Shaping a nanobody against ThiS

The site on the Deinococcus thiamine biosynthesis protein ThiS posed a problem of mixed chemistry. Its strands carried valines and an alanine close to aspartate and glutamate side chains. A binder had to negotiate both kinds of surface, although nonpolar groups favor burial and carboxylates are costly to take out of water without a partner.

Target sequence: MTRPATLTVNGEARPLTPGLTLHALLRDLNVDPARVAVGVNDDVYPGAHAPHRTLEAGDVIEIVRVIGGG

Starting nanobody: QVQLVESGGGMVQPGGSLRLSCAASGFISSHALLSWVRRAPGKGPEWVSDILGKGGYIYYADSVKGRFTISRDNAKNTLYLQMNSLKPEDTALYYCVKFEILFGRIVSSWGQGTQVTVSS

In silico complex, binder last:
């Protein structure tokens, strides 16, 4: 039995469910995509319009709520 | 640290146009997300438009789609928002925001905002 693959979300390692997409991850975390910016490795996207993609082992995901006012 | 300075706000009649600019004090990575975020009186922030420096990625909120155009001049490190067919509900303080990954974390940099007032 091999060790499950993982990804990192906001600094916390999590098991990677095979086939998990970025949008499904946001849904699983109960995140409103319209109110966040999402980092996938080196790239940042708005949560509402992040590209559709399947997540891979070792992906580093950052999710930040837009609060405003610097 | 890159500083962001917005300009181009003002008072305009409904149906009018304004062009907002956001000048950066230094280099902006092609991996950074540049955004316009606005705050109307008594309301929380609203994400208006985004542009990624790489891959031609652009987003508009439904409320502004077809009326606003975001663009970026890489040679000048300047972000623009062309606002046409302005409505009273577009009245807000408009912020230029940069989101980027530094040391494995998203870091946001915000300008101080430029006021847009649409009133007859």
């Amino acid at each position: 039995m091999t060790r499950p693959a993982t990804l990192t979300v906001n600094g916390e390692a999590r098991p990677l469910t095979p086939g998990l997409t970025l949008h499904a991850l946001l849904r699983d975390l109960n995140v409103d995509p319209a109110r966040v910016a999402v980092g996938v490795n080196d790239d940042v996207y708005p949560g509402a319009h992040a590209p559709h993609r399947t997540l891979e082992a070792g992906d580093v995901i950052e999710i930040v709520r837009v609060i405003g006012g610097g | 640290q890159v500083q962001l300075v917005e300009s181009g706000g003002g008072m305009v009649q409904p149906g009018g146009s304004l062009r907002l600019s956001c000048a950066a004090s230094g280099f902006i990575s092609s991996h950074a997300l540049l955004s316009w975020v606005r705050r109307a009186p008594g309301k929380g922030p609203e994400w208006v438009s985004d542009i990624l420096g790489k891959g031609g990625y652009i987003y508009y909120a439904d409320s502004v789609k077809g009326r606003f155009t975001i663009s970026r001049d890489n040679a000048k490190n300047t972000l623009y928002l062309q606002m046409n067919s302005l409505k009273p509900e577009d009245t807000a303080l408009y912020y230029c925001v940069k989101f980027e990954i530094l040391f494995g974390r998203i870091v946001s940099s915000w300008g101080q905002g430029t006021q847009v007032t649409v009133s007859s």

All structures and mutation effects here were computed from predicted complexes, and none was measured. Residues are numbered sequentially along each chain, without an antibody numbering scheme. Every mutation was made in the nanobody, on the running best at that point.

Design 1. K54S in CDR2 and E100R in CDR3 were together predicted to leave binding about the same. The lysine had only grazed target D43, and serine made no consistent contact. Position 100 brushed target V44 as either glutamate or arginine. Such marginal contact probably explained why even a charge reversal was tolerated. Neither mutation was kept.

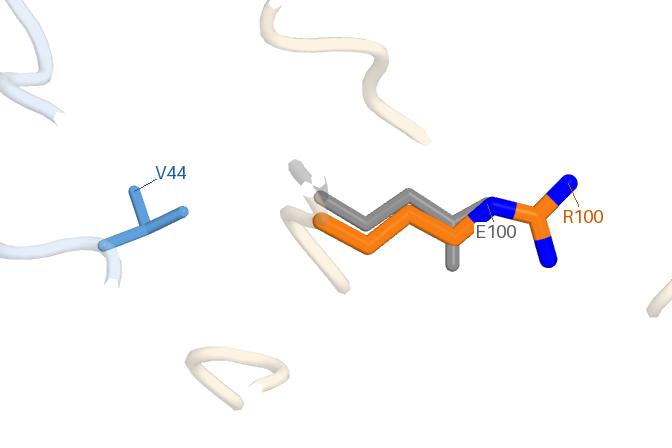
E100R is shown beside target V44, with the old side chain gray, the new one orange and the target's residues blue. Dashes in these pictures mark polar contacts in a single prediction; a bond that most other predictions lack is treated as absent in the text.

Design 2. Pairing H31Q in CDR1 with L52W in CDR2 made little difference to predicted binding. The histidine had rested against target D42 and hydrogen-bonded to D43, whereas glutamine found no lasting partner. Leucine had skimmed target V44 and Y45, and the larger tryptophan skimmed only Y45. The hydrogen bond seemed dispensable here, unless the second mutation masked its loss. The starting design remained the running best.

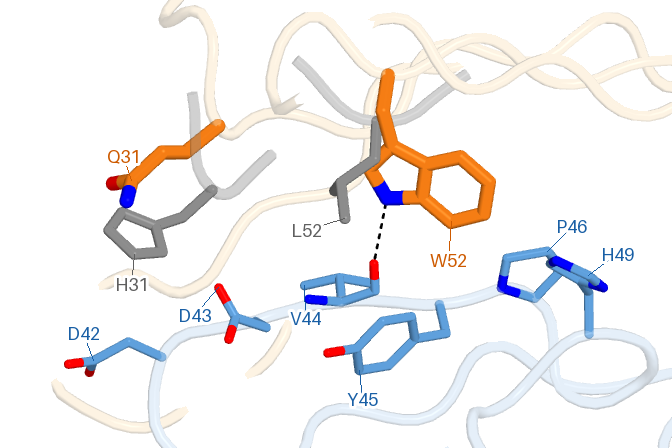
L52W and H31Q are shown with target D42, D43, V44 and Y45.

Design 3. D50I in CDR2, combined with I106Y in CDR3, was predicted to impair binding. The aspartate had lain against target P46, and the isoleucine against the target's strand residues V38, G39, E62 and V64. The mutant could not be placed reliably, so its contacts were unknown. Tyrosine may have fitted the strands poorly, but either mutation could have been responsible, and both were dropped.

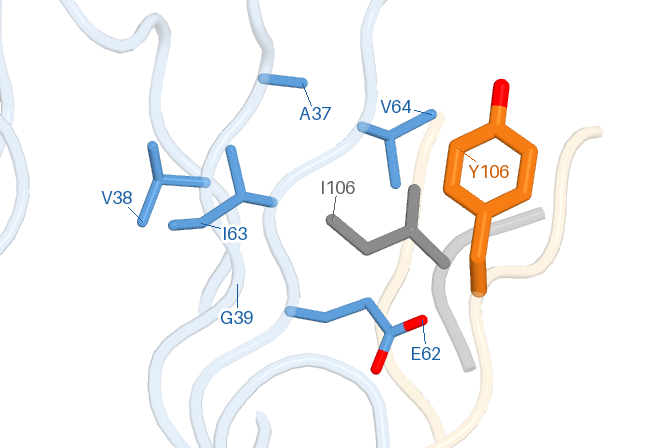
I106Y is shown with target V38, G39, E62 and V64.

Design 4. The single CDR3 mutation F99L was predicted to improve binding. Both side chains touched target A37 and V44, but leucine reached P46 where phenylalanine had reached V66. In the nanobody framework, W47 moved from target A37 to A34, and P45 met target R35. Leucine may have let the surfaces settle differently, though there were apparent costs: nanobody R39 approached the like charge of target R35, and nanobody H31 lost its hydrogen bond. This design became the running best.

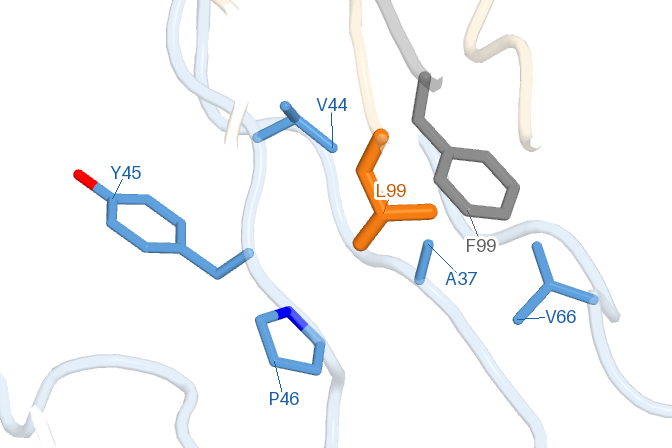
F99L is shown with target A37, V44, P46 and V66.

Design 5. I101T and G104P, both in CDR3, were predicted to impair binding severely. The isoleucine had covered target D42, D43 and V44, while the glycine had just reached E62. No dependable arrangement emerged for the mutant. Threonine offers less nonpolar surface and proline restricts the backbone, so either could have unsettled the loop. The pair was discarded.

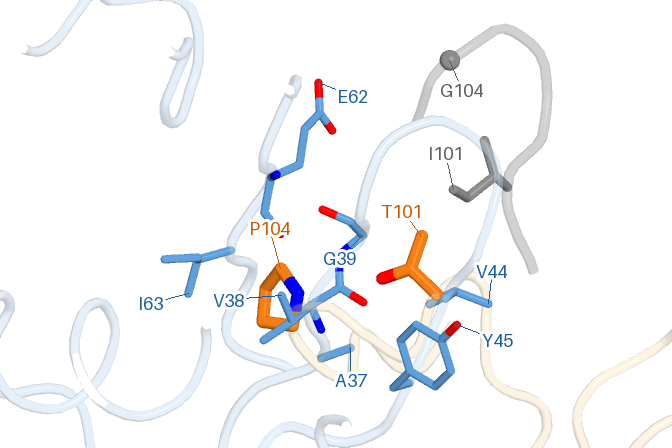
I101T and G104P are overlaid on the earlier design's pose, with target G39, V44 and E62.

Design 6. With S35M in CDR1 and I106H in CDR3, predicted binding was greatly impaired. The serine had made only glancing contact with target P46, but the isoleucine had nestled among A37, V38, V44, E62 and V64. The new complex was too uncertain to interpret. A polar ring plausibly suited that largely nonpolar patch less well, although methionine's bulk may also have mattered. Neither was retained.

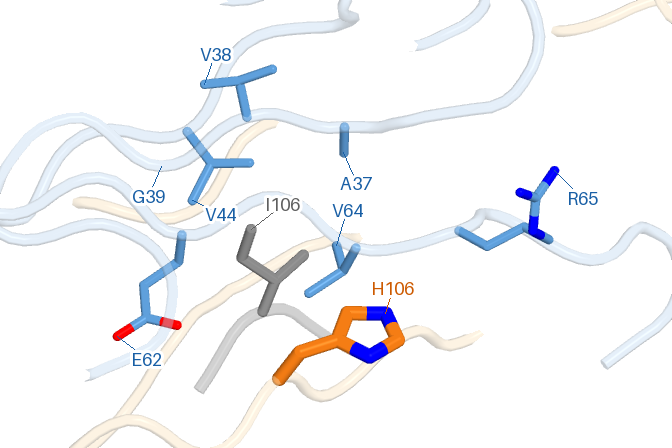
I106H is shown with target A37, V38, V44, E62 and V64.

Design 7. On its own, I101W was predicted to impair binding. Tryptophan gave up isoleucine's contacts with target D43 and V44, lay across G39, D42, V60 and E62, and hydrogen-bonded to D42. The wider reach and new bond did not pay off, perhaps because the large ring no longer covered the nonpolar V44. The running best kept isoleucine.

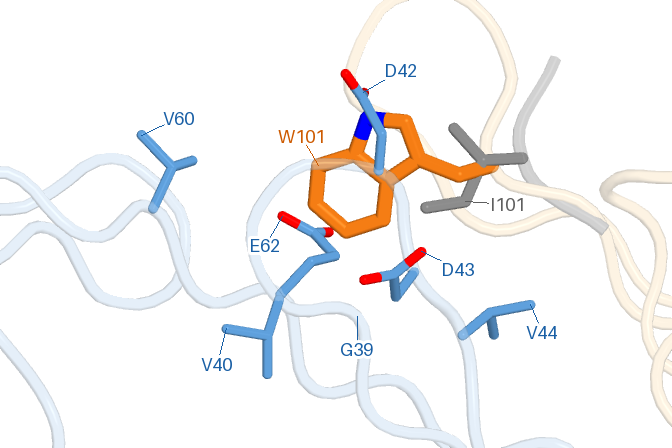
I101W is shown with target G39, D42, V44, V60 and E62.

Design 8. G55T in CDR2 and F103R in CDR3 were jointly predicted to improve binding. Neither position held a consistent target contact before or after, so the contacts did not explain the gain. Added positive charge near an acidic site, or altered loop shape, might have contributed. Both mutations joined F99L in the running best.

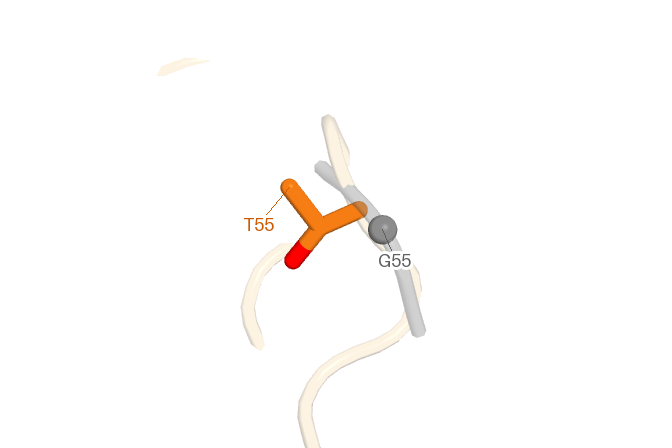
G55T is shown with no target residue near enough to draw.

Design 9. A large impairment of binding was predicted for Y57N in CDR2 with I106Q in CDR3. The tyrosine had merely brushed target H49. The isoleucine had contacted target A37, V38, G39, V44, E62 and V64, with a backbone hydrogen bond to E62. The mutant's placement was unreliable. Putting an amide on this nonpolar patch seemed the likelier cause, though the pairing left that unproven. Both mutations were rejected.

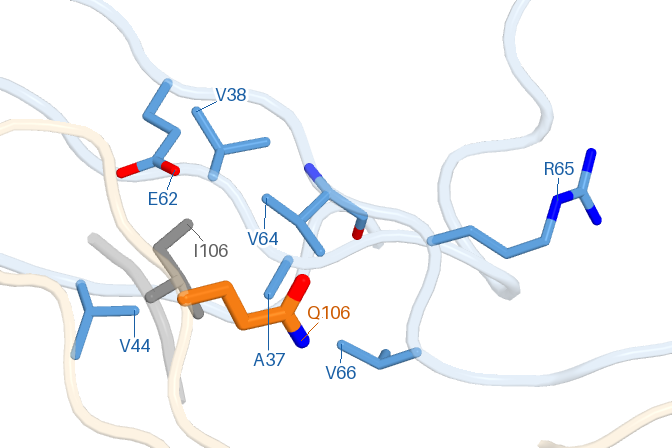
I106Q is overlaid on the earlier design's pose, with target A37, V44, E62 and V64.

Design 10. I58T in CDR2 and I101V in CDR3 left predicted binding essentially unchanged. Position 58 had no stable contact in either form. Valine kept target D42 but lost D43 and V44, and the nanobody shifted so that its H31 met target D42 and hydrogen-bonded to D43. A smaller aliphatic residue thus seemed tolerable at 101, possibly helped by that shift. The running best stayed as it was.

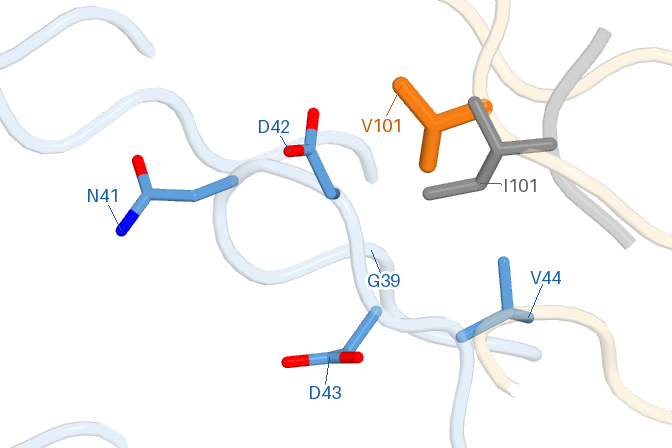
I101V is shown with target D42, D43 and V44.

Design 11. L33F in CDR1 and I106V in CDR3 were predicted to impair binding sharply. Phenylalanine added target V44 and Y45 to leucine's contact with P46. Valine retained target V44, E62, V64 and the backbone hydrogen bond, but lost A37, V38 and G39. A new salt bridge from nanobody R105 to target E62 did not rescue the design. Underfilling at 106 or crowding at 33 could have been responsible, and neither mutation went forward.

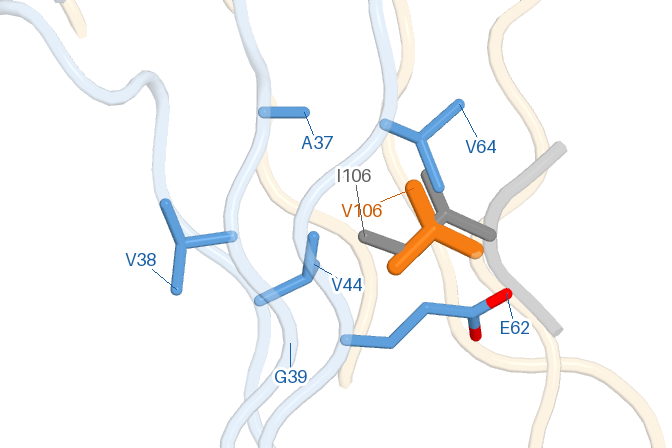
I106V is shown with target A37, V38, G39, V44, E62 and V64.

Design 12. I101F alone was predicted to impair binding. Like tryptophan, phenylalanine left target D43 and V44, this time lying against G39, N41, D42 and E62. The two results suggested that an aromatic ring could not take isoleucine's place beside target V44 and ended up among more polar neighbors. Isoleucine stayed.

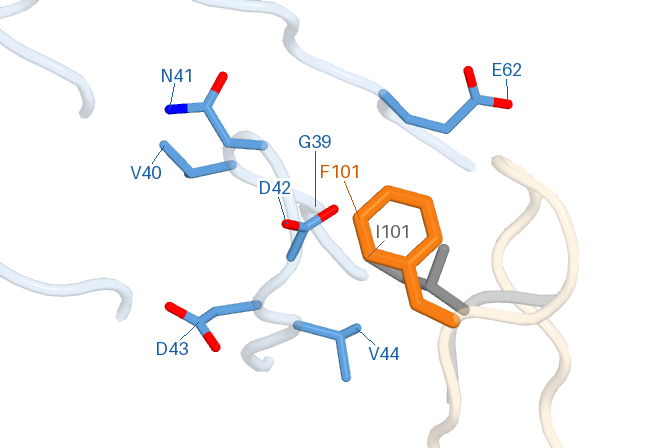
I101F is shown with target G39, N41, D42, V44 and E62.

Design 13. L52I in CDR2, together with the CDR3 reversion L99F, was predicted to improve binding. Leucine at 52 had lacked a steady partner, whereas isoleucine sat against target Y45 and P46. Phenylalanine at 99 kept target A37 and V44 but released P46. The nanobody shifted, restoring its H31 hydrogen bond to target D43 and separating its R39 from target R35. The new nonpolar contact and reduced repulsion may both have helped, but neither mutation could be credited alone. Both entered the running best.

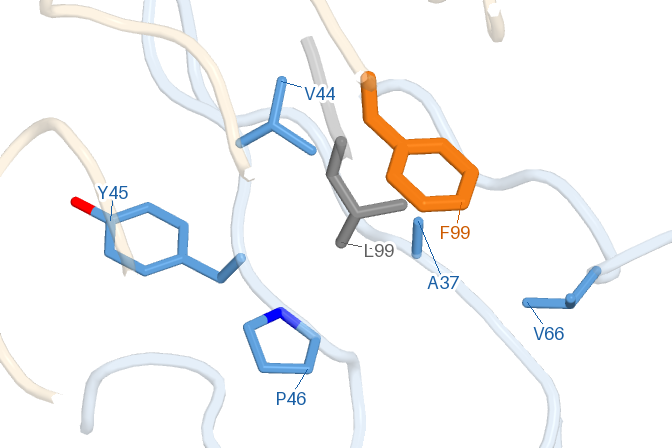
L99F is shown with target A37, V44, Y45 and P46.

Design 14. The lone mutation I106R was predicted to impair binding greatly. Isoleucine had fitted against target A37, V44, E62 and V64, with a backbone hydrogen bond to E62, and the arginine variant had no trustworthy placement. Although target E62 offered an opposite charge, the surrounding valines and alanine probably made a poor home for a long, charged side chain. Here the loss belonged to position 106 alone, and the mutation was dropped.

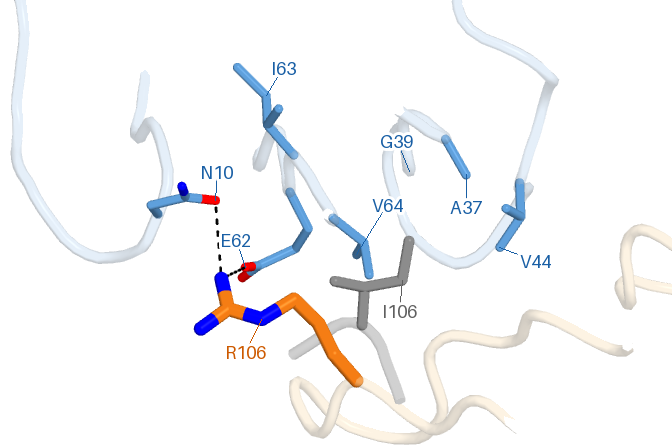
I106R is shown with target A37, V44, E62 and V64.

Design 15. I101T, this time by itself, was predicted to impair binding. Isoleucine had touched target D42, V44 and E62. Threonine kept only D42, adding a hydrogen bond to its backbone, while nanobody I106 lost target V44 and its backbone bond to E62. Since the similarly sized valine had been tolerated in an earlier pairing, polarity seemed a likelier problem than size. Threonine was not adopted.

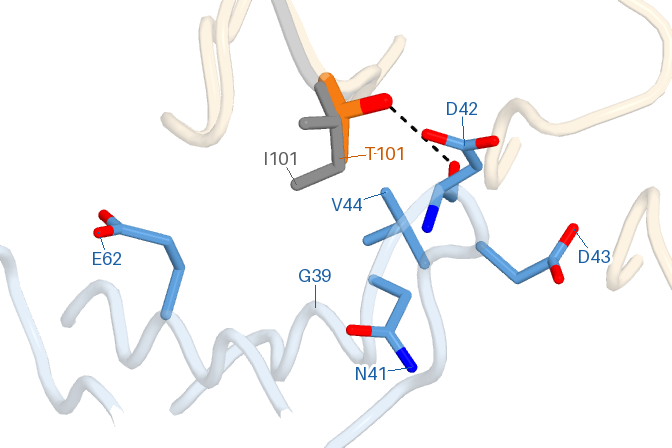
I101T is shown with target D42, V44 and E62.

Design 16. F99W and R105A, both in CDR3, were predicted to impair binding by a wide margin. Tryptophan kept target A37 and V44 and added V66. Alanine lost arginine's salt bridge to target E62 and scarcely reached that residue. Nanobody I101 also lost contact with target E62, and nanobody I106 lost its backbone bond to it. Disruption around this glutamate or tryptophan's bulk could have explained the result. Neither mutation was kept.

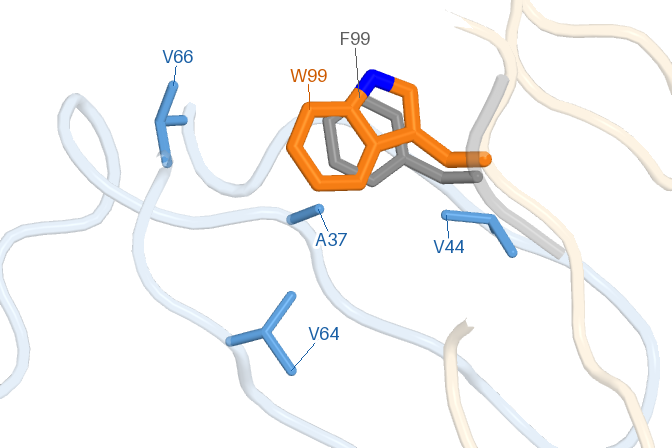
F99W is shown with target A37, V44, V64 and V66.

Design 13 was the best overall, with a confidently modelled interface and far better predicted binding than the start. It carried L52I, G55T and F103R, position 99 having returned to phenylalanine.

Final nanobody: QVQLVESGGGMVQPGGSLRLSCAASGFISSHALLSWVRRAPGKGPEWVSDIIGKTGYIYYADSVKGRFTISRDNAKNTLYLQMNSLKPEDTALYYCVKFEILRGRIVSSWGQGTQVTVSS

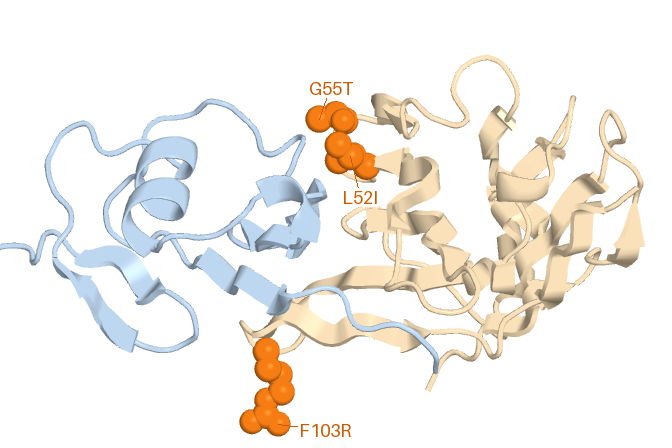
The final complex is shown with the target pale blue, the nanobody pale orange and side chains that differ from the start as orange spheres.

The predictions favored a binder that laid medium-sized aliphatic side chains from CDR3 across the target's strands. Nanobody I106 covered target A37, V44, E62 and V64, and every design that replaced it fared worse, although only arginine was tested alone. Nanobody position 101 favored isoleucine and appeared to tolerate valine. Position 99 accepted leucine or phenylalanine against target A37 and V44, with the better choice possibly depending on its neighbors.

Around this center, the favored design placed nanobody L33 and I52 against target Y45 and P46, and framework P45, W47 and W110 against target V66. Nanobody R105 formed a salt bridge with target E62, while nanobody H31 and K54 met target D43, though early designs had replaced those two with little effect. T55 and R103 helped as a pair without steady contacts. The predictions argued against aromatic rings or threonine at 101 and arginine at 106. Less directly, they also argued against other replacements at 106, and against combining tryptophan at 99 with the loss of R105.